User: The target is an integron-associated effector binding protein domain-containing protein from Bacilli, possibly just one domain of it. The binder is a nanobody.

Target sequence: MKFSIMATERTNNFTDPAIQAKITGLWEKNSEAVKKAAEKGTVIACVYHEYESNYQGDYAVSLCFEETEQADFDTEKYTWKKYPIDRRDAQGILTTWRQIWSEEENQQLQRRYSFDFEQYAPDGEVTIFIAIAESDKEQLFS

Starting binder: QVQLVESGGGLVQAEGSLRLSCLVSGDLFSLYVAGWYRQAPGKQREFVARISRDGSTDYADSVRGRFTISKDNSKKTLYLQMGSLQPEDTAVYYCRLAFYTDYWGQGTQVTVSS

Co-folded model of the target and the binder:
């Protein structure tokens, strides 16, 4: 799957007091494009990239739309661990990111830090995709 | 910012009815999965009802058949029609919107007297 950038913010999970306003702004300031994508059945992605270091460092977050030809991101270049979001639960997307960070700290997840994304499907389902490290892949096959 | 304002709570007799409303600011209301949650004294917040983007609905077993969730996208308003109310339905009721993040209202009190 290929994604093209509509808008970008740079932030930090722990030190940027404006993180919520930046995330809200990516979506709400681009609401016309978001509504058009949803009407056409286009997949929307929130892509995390250009990591300074790990999840504790600065990163770029981009609102993206699925494309067929030109792409800023191509998901076929990497291997993914999927984290589906249970929309029935009160905990939402943030709890799932906290689970991902916990798994990483406990060495249960080896992240590549190339880019990661939240996929917003046309039916309203949301899944977080985490790129896994190539060394883990090599260990599984050798 | 997206804001959620609940209204329609109050005191009602058992077997009575109430309609809750949640007015939403923001342009993306039609894309949210919207729902109602409640918290009774001494209990954890629990799911009540949800309406998905396509209008499909889901209910907690304790309210199925008595409560009806609906929405009006043009008015950016979520509704909960509550019928056959019982003292066990006494709680603070919260509206929730879920999309790229979760938005919660401040809650409205519903009190059902016997």

Where is the site?

Expert: It spans the target's helical stretch from Q20 to A38, the loop around R87 to A90, and the turn from Y120 to G124. Numbering is sequential along each chain, not an antibody scheme. Mutated positions are the binder's, and the residues they touch are the target's. All structures and binding effects are computed, not measured, and may be mistaken.

User: Round one is R50→Y in CDR2, where the arginine lies against target R88. Is predicted binding stronger or weaker?

Expert: Stronger, so R50→Y enters the running best. The tyrosine rests against R87 and R88, while binder D58 gains a salt bridge to R88. Removing a positive charge beside these arginines probably relieves repulsion.

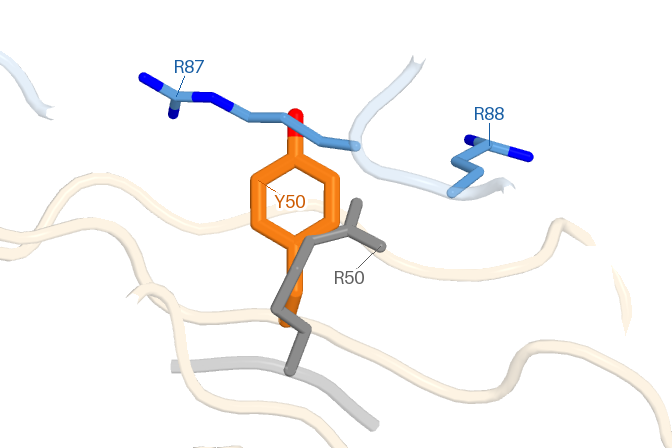
Close-up of R50→Y near target R87 and R88, with the old side chain gray, the new one orange and target residues blue. Each close-up shows one of several predicted models, with close polar atoms joined by dashes; the text counts only contacts that most of the models share.

User: Next is L28→H + D58→E. L28 in CDR1 touches S31, V34 and K35, and D58 pairs with R88. Should this bind worse than the running best?

Expert: Yes, far worse in the prediction. E58 keeps the salt bridge, and H28 hydrogen-bonds to S31 but leaves V34 and K35. Lost nonpolar contact may be responsible, though neither mutation is tested alone.

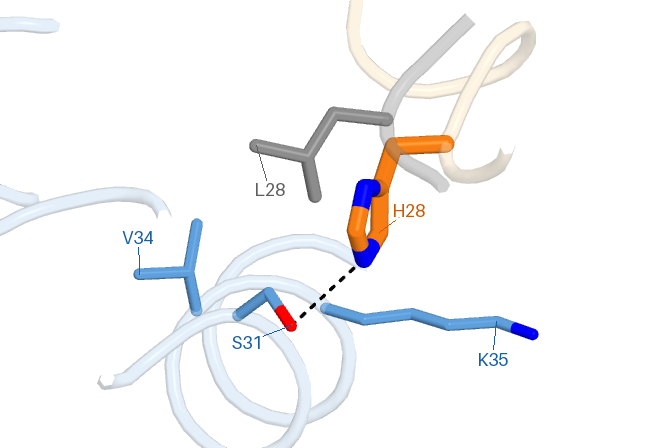
Close-up of L28→H with target S31, V34 and K35.

User: Y32 in CDR1 now has no consistent contact. Y100 in CDR3 touches T24, W27 and Y120 and hydrogen-bonds to E28. Tell me whether Y32→F + Y100→P leaves predicted binding better or worse.

Expert: Better, and both carry forward. F32 also lacks a consistent partner, while P100 keeps W27 and Y120 but gives up T24 and E28. Proline may stiffen the loop against those aromatic rings, but the credit belongs to the pair.

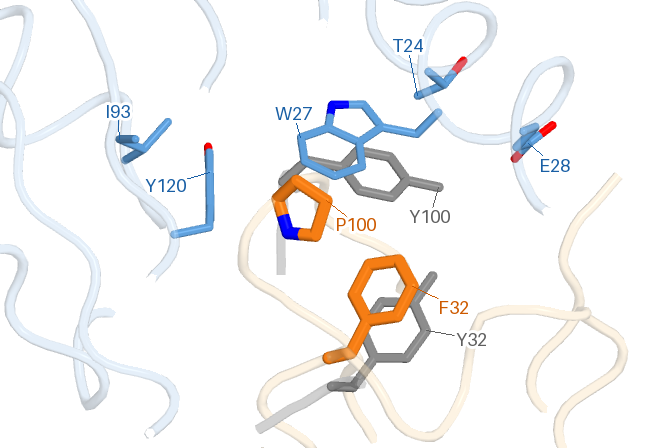
Close-up of Y100→P + Y32→F with target T24, W27, E28, I93 and Y120.

User: D27 in CDR1 grazes S31 and K35, and F99 in CDR3 nestles among I85, R87, G92, I93 and V126. Determine whether modelled binding rises after D27→E + F99→I.

Expert: No, it falls sharply. E27 gains a salt bridge to K35, but I99 only brushes I93. The new charge pair may not make up for the lost packing in this design.

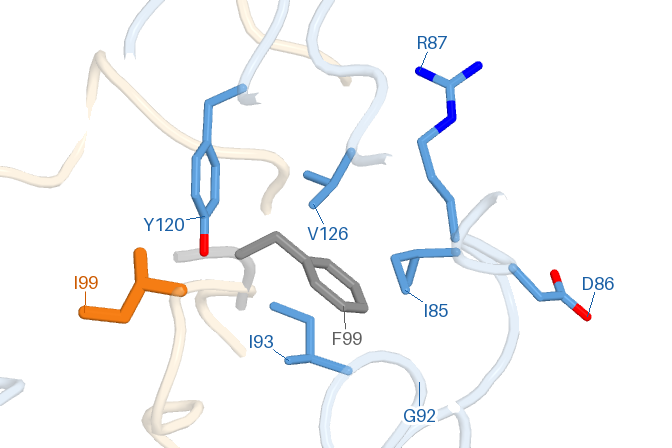
Close-up of F99→I with target I85, R87, I93, Y120 and V126.

User: In CDR2, R53 hydrogen-bonds to the A38 backbone and touches P122, and D54 touches D123. R96 in CDR3 hydrogen-bonds to the D89 and A90 backbone. Is R53→E + D54→N + R96→K predicted to be stronger or weaker?

Expert: Much weaker. K96 preserves the backbone bonds, but E53 and N54 hardly reach the target. Glutamate cannot donate arginine's hydrogen bond and brings negative charge near D123, which plausibly contributes.

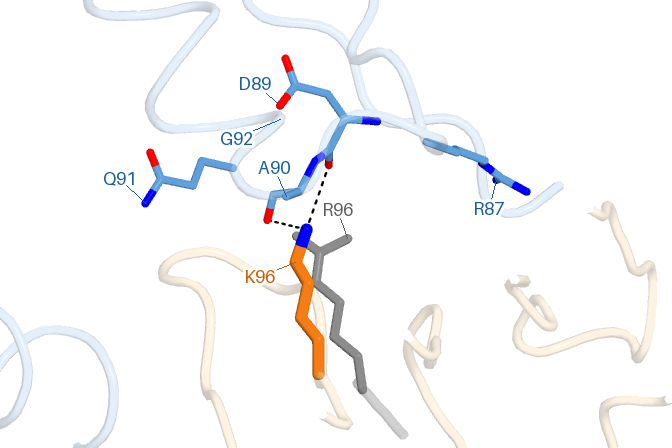
Close-up of R96→K with target R87 and D89 to G92.

User: D27 skims S31 and K35, D54 meets D123, and P100 sits against W27 and Y120. Should D27→Y + D54→L + P100→V bind worse than the running best?

Expert: Yes, it is expected to bind far worse. The prediction settles on no reliable arrangement for the complex, so contacts cannot explain the drop.

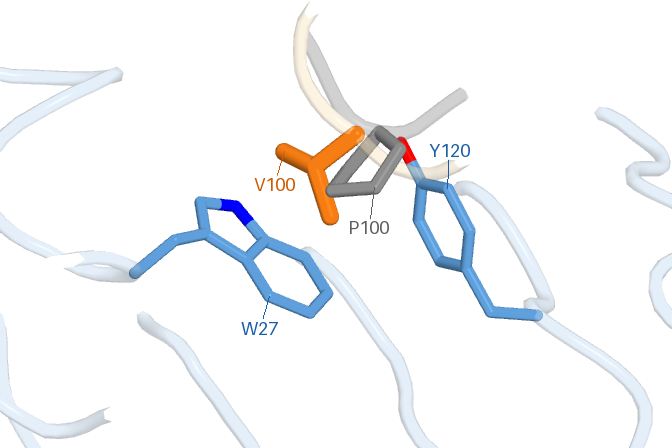
Close-up of P100→V with target W27 and Y120.

User: In CDR1, L31 touches A38 and V33 touches R87, while P100 meets W27 and Y120. Does L31→F + V33→I + P100→M leave predicted binding better or worse?

Expert: Worse. F31 reaches W27, V34, A38, I44 and Y120, and I33 stays on R87, but M100 only skims T24 and W27. Losing proline's compact fit may outweigh the added contact.

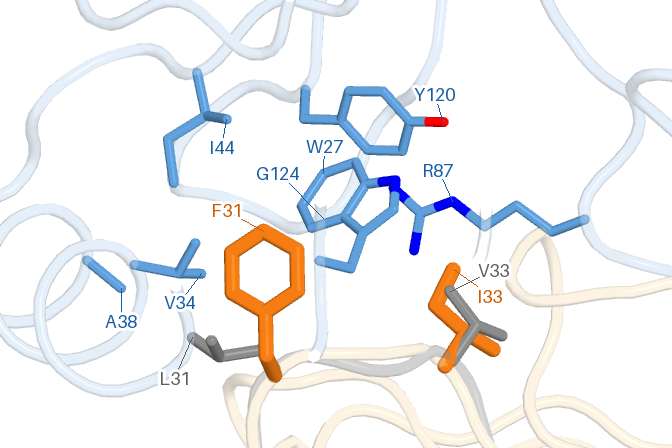
Close-up of L31→F + V33→I with target W27, V34, A38, I44, R87 and Y120.

User: L28 lies along W27, S31, V34 and K35, and Y50 against R87 and R88. Does modelled binding rise after L28→Y + Y50→F?

Expert: No, it drops steeply. Y28 shifts to E28 and S31, and F50 retains only R87. As with histidine, a ring at 28 may fit the helix poorly, though the missing hydroxyl at 50 could also matter.

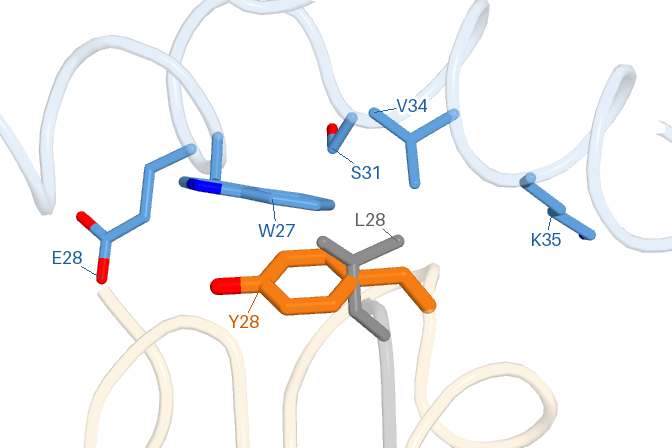
Close-up of L28→Y with target W27, E28, S31, V34 and K35.

User: D58 pairs with R88, R96 bonds to the D89 and A90 backbone, and F99 occupies the patch around I93. Stronger or weaker for D58→Y + R96→L + F99→D?

Expert: Far weaker, as predicted here. D99 forms a salt bridge with R87 and touches I93 and Y120, but Y58 loses its partner and leucine cannot make the bonds R96 did. Giving up those polar links to the target loop is a likely cost.

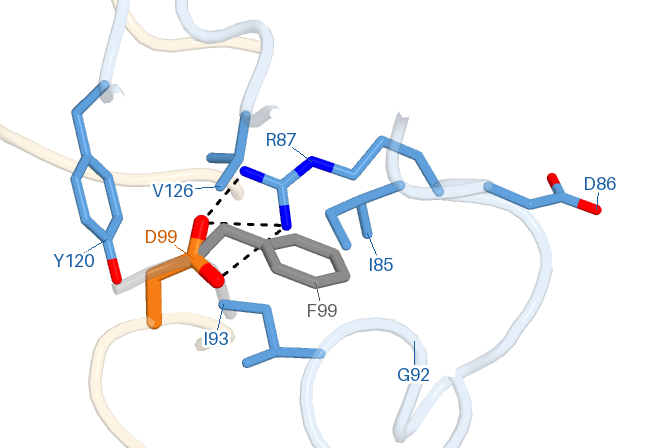
Close-up of F99→D with target I85, R87, I93, Y120 and V126.

User: D27 brushes S31 and K35, D58 pairs with R88, and Y103 in CDR3 hydrogen-bonds to E28. Should we expect D27→Q + D58→Y + Y103→L to bind worse than the running best?

Expert: Yes, far worse in the prediction. No trustworthy binding arrangement emerges. Tyrosine cannot form the salt bridge to R88, but the cause remains open.

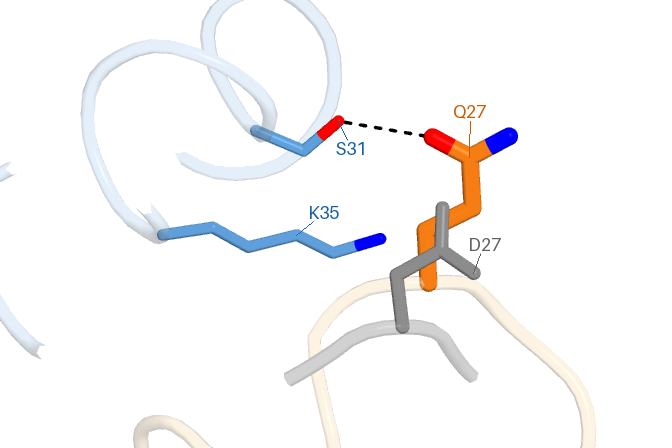
Close-up of D27→Q with target S31 and K35.

User: V33 touches R87, Y50 touches R87 and R88, and F99 fills the patch around I93. Tell me whether V33→Y + Y50→F + F99→G is predicted to bind better or worse.

Expert: Worse. Y33 stays on R87 and hydrogen-bonds to the G124 and V126 backbone, F50 loses R88, and G99 just grazes I93 and Y120. The new bonds apparently fail to offset the other changes.

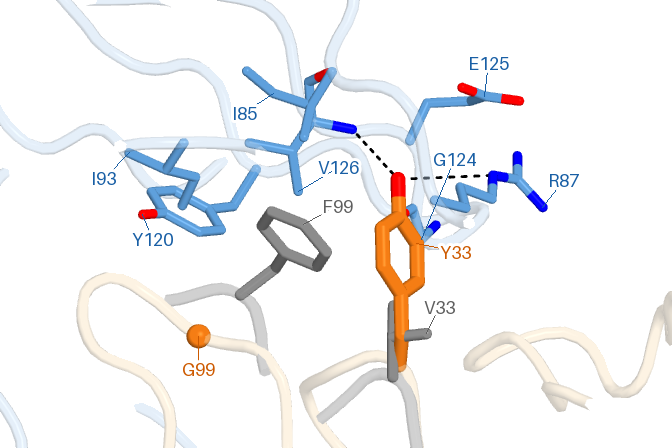
Close-up of F99→G + V33→Y with target R87, I93, Y120, G124 and V126.

User: S52 in CDR2 hydrogen-bonds to R87. Determine whether computed binding rises after S52→Q.

Expert: No, it falls. Glutamine keeps that bond, but binder V33 loses R87, and binder R53 switches from the A38 backbone to that of P122. The longer side chain may crowd its neighbours.

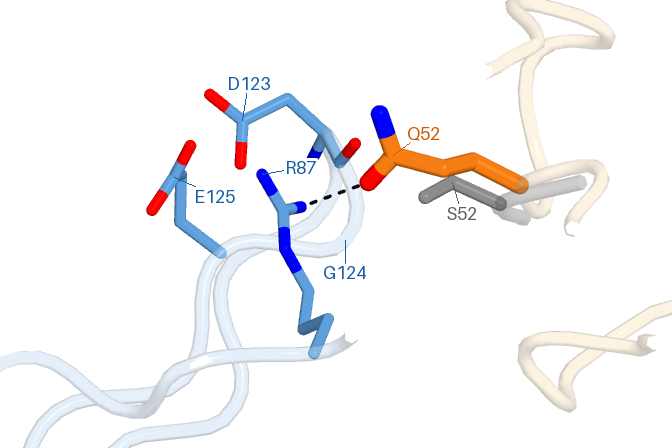
Close-up of S52→Q with target R87 and D123 to E125.

User: R53 bonds to the A38 backbone and leans on P122. With R53→E alone, is predicted binding stronger or weaker?

Expert: Weaker. E53 makes only glancing contact with A121, P122 and G124. This isolates a cost at 53, probably because backbone carbonyls and nearby acidic D123 suit a positive hydrogen-bond donor.

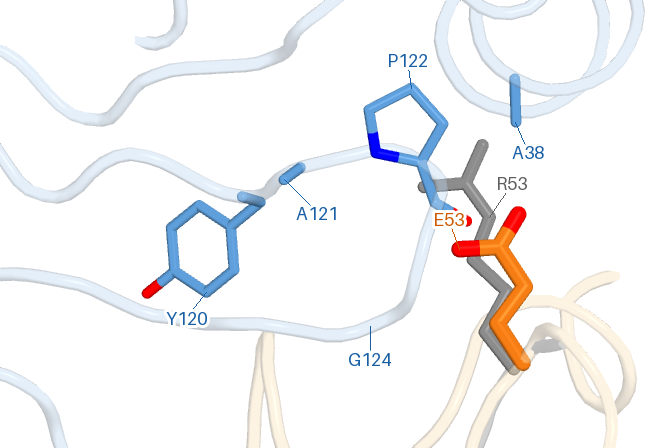
Close-up of R53→E with target A38, Y120, A121, P122 and G124.

User: L31 touches A38. Should L31→W bind worse than the running best?

Expert: No, it is predicted to bind about the same, and the running best stays. W31 spreads over W27, V34, A38, I44 and Y120, while binder V33 loses R87 and binder F99 loses I93. The gains and losses may cancel.

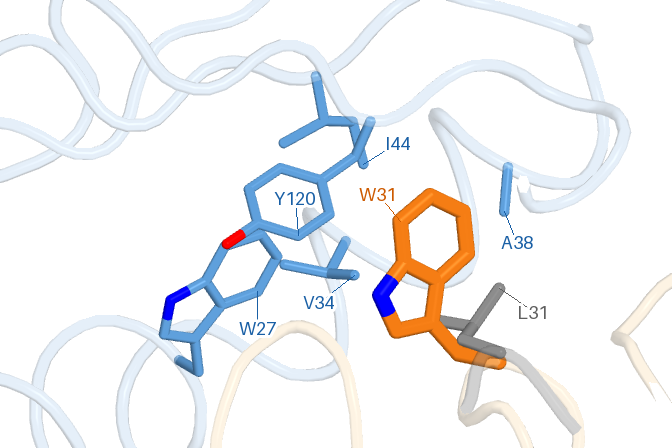
Close-up of L31→W with target W27, V34, A38, I44 and Y120.

User: V33 touches R87, F99 fills the patch around I93, and T101 in CDR3 meets I23 and T24. Does V33→D + F99→G + T101→I leave modelled binding better or worse?

Expert: Better, and all three join the running best. D33 forms a salt bridge with R87, I101 lies against Q20 and T24, and G99 hardly touches I93. Since F99→G also appeared in a weaker design, its partners likely matter, but no single mutation can be credited.

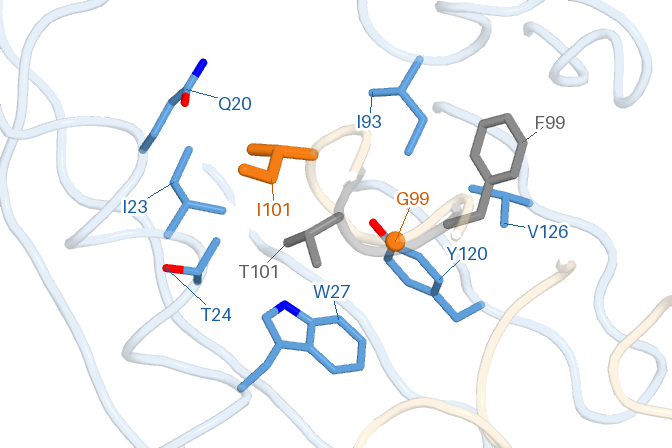
Close-up of F99→G + T101→I with target Q20, I23, T24, W27, I93 and Y120.

User: D27 now hydrogen-bonds to S31. Does predicted binding rise after D27→A?

Expert: No, it stays about flat, so D27 is kept. Alanine only brushes S31 and K35, while binder L28 regains V34. The hydrogen bond seems to add little.

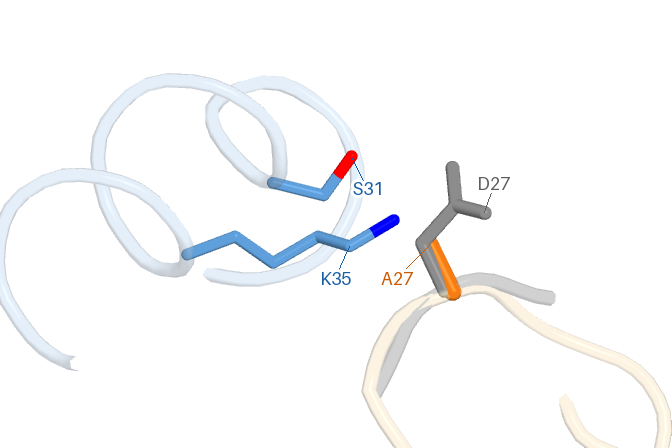
Close-up of D27→A with target S31 and K35.

User: Y50 touches R87, R53 now bonds to the A121 and P122 backbone, and R96 to that of D89 and A90. Is Y50→Q + R53→L + R96→H predicted to be stronger or weaker?

Expert: Much weaker. Q50 gains a bond to the R87 backbone, but L53 merely rests on G124 and H96 on A90. Losing both arginines' backbone hydrogen bonds is a plausible cause.

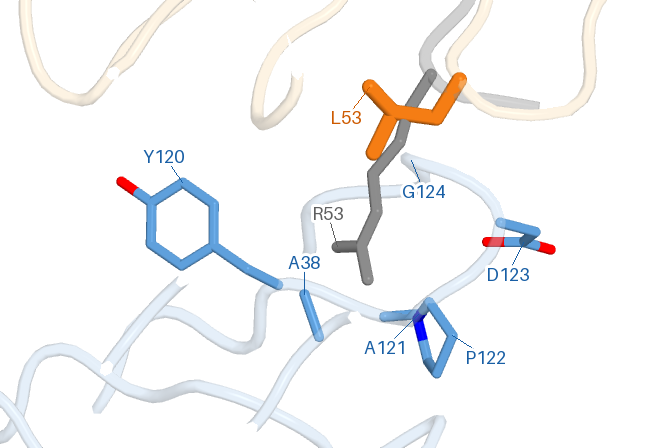
Close-up of R53→L with target A38 and Y120 to G124.

User: Which design is best overall?

Expert: The one carrying Y32→F + V33→D + R50→Y + F99→G + Y100→P + T101→I. It is predicted to bind far better than the start, with a confidently modelled interface.

Final binder: QVQLVESGGGLVQAEGSLRLSCLVSGDLFSLFDAGWYRQAPGKQREFVAYISRDGSTDYADSVRGRFTISKDNSKKTLYLQMGSLQPEDTAVYYCRLAGPIDYWGQGTQVTVSS

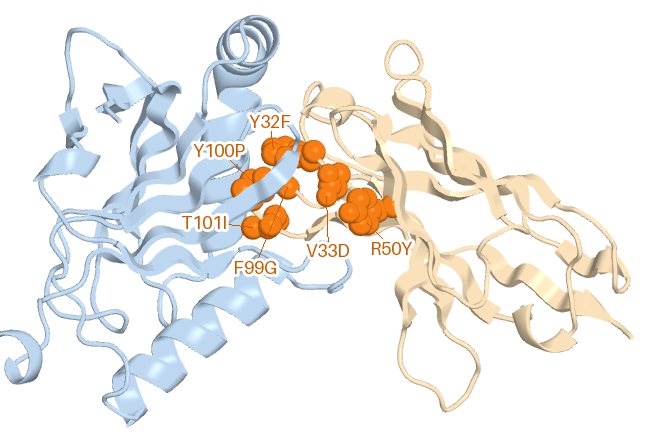
The whole final complex, with the target pale blue, the binder pale orange and side chains that differ from the start as orange spheres.

User: What does this target want from a binder?

Expert: Around target R87 and R88, the predictions favor acidic partners at binder 33 and 58, tyrosine over arginine at 50, and serine over glutamine at 52. They favor long, positive hydrogen-bond donors at binder 53 and 96, where arginines reach the target backbone at A121 and P122, and at D89 and A90, respectively. Along the target helix, they favor nonpolar side chains: binder L28, F32 and P100 around W27, and I101 against Q20 and T24. Several of these preferences rest on combined mutations.

Binder position 27 tolerates alanine and 31 tolerates tryptophan, without predicted gain, and 99 can be glycine in suitable company. The predictions argue against negative charge at 53 and, less directly, against rings at 28, tyrosine at 58 or replacing P100. Extra contacts alone do not ensure stronger predicted binding.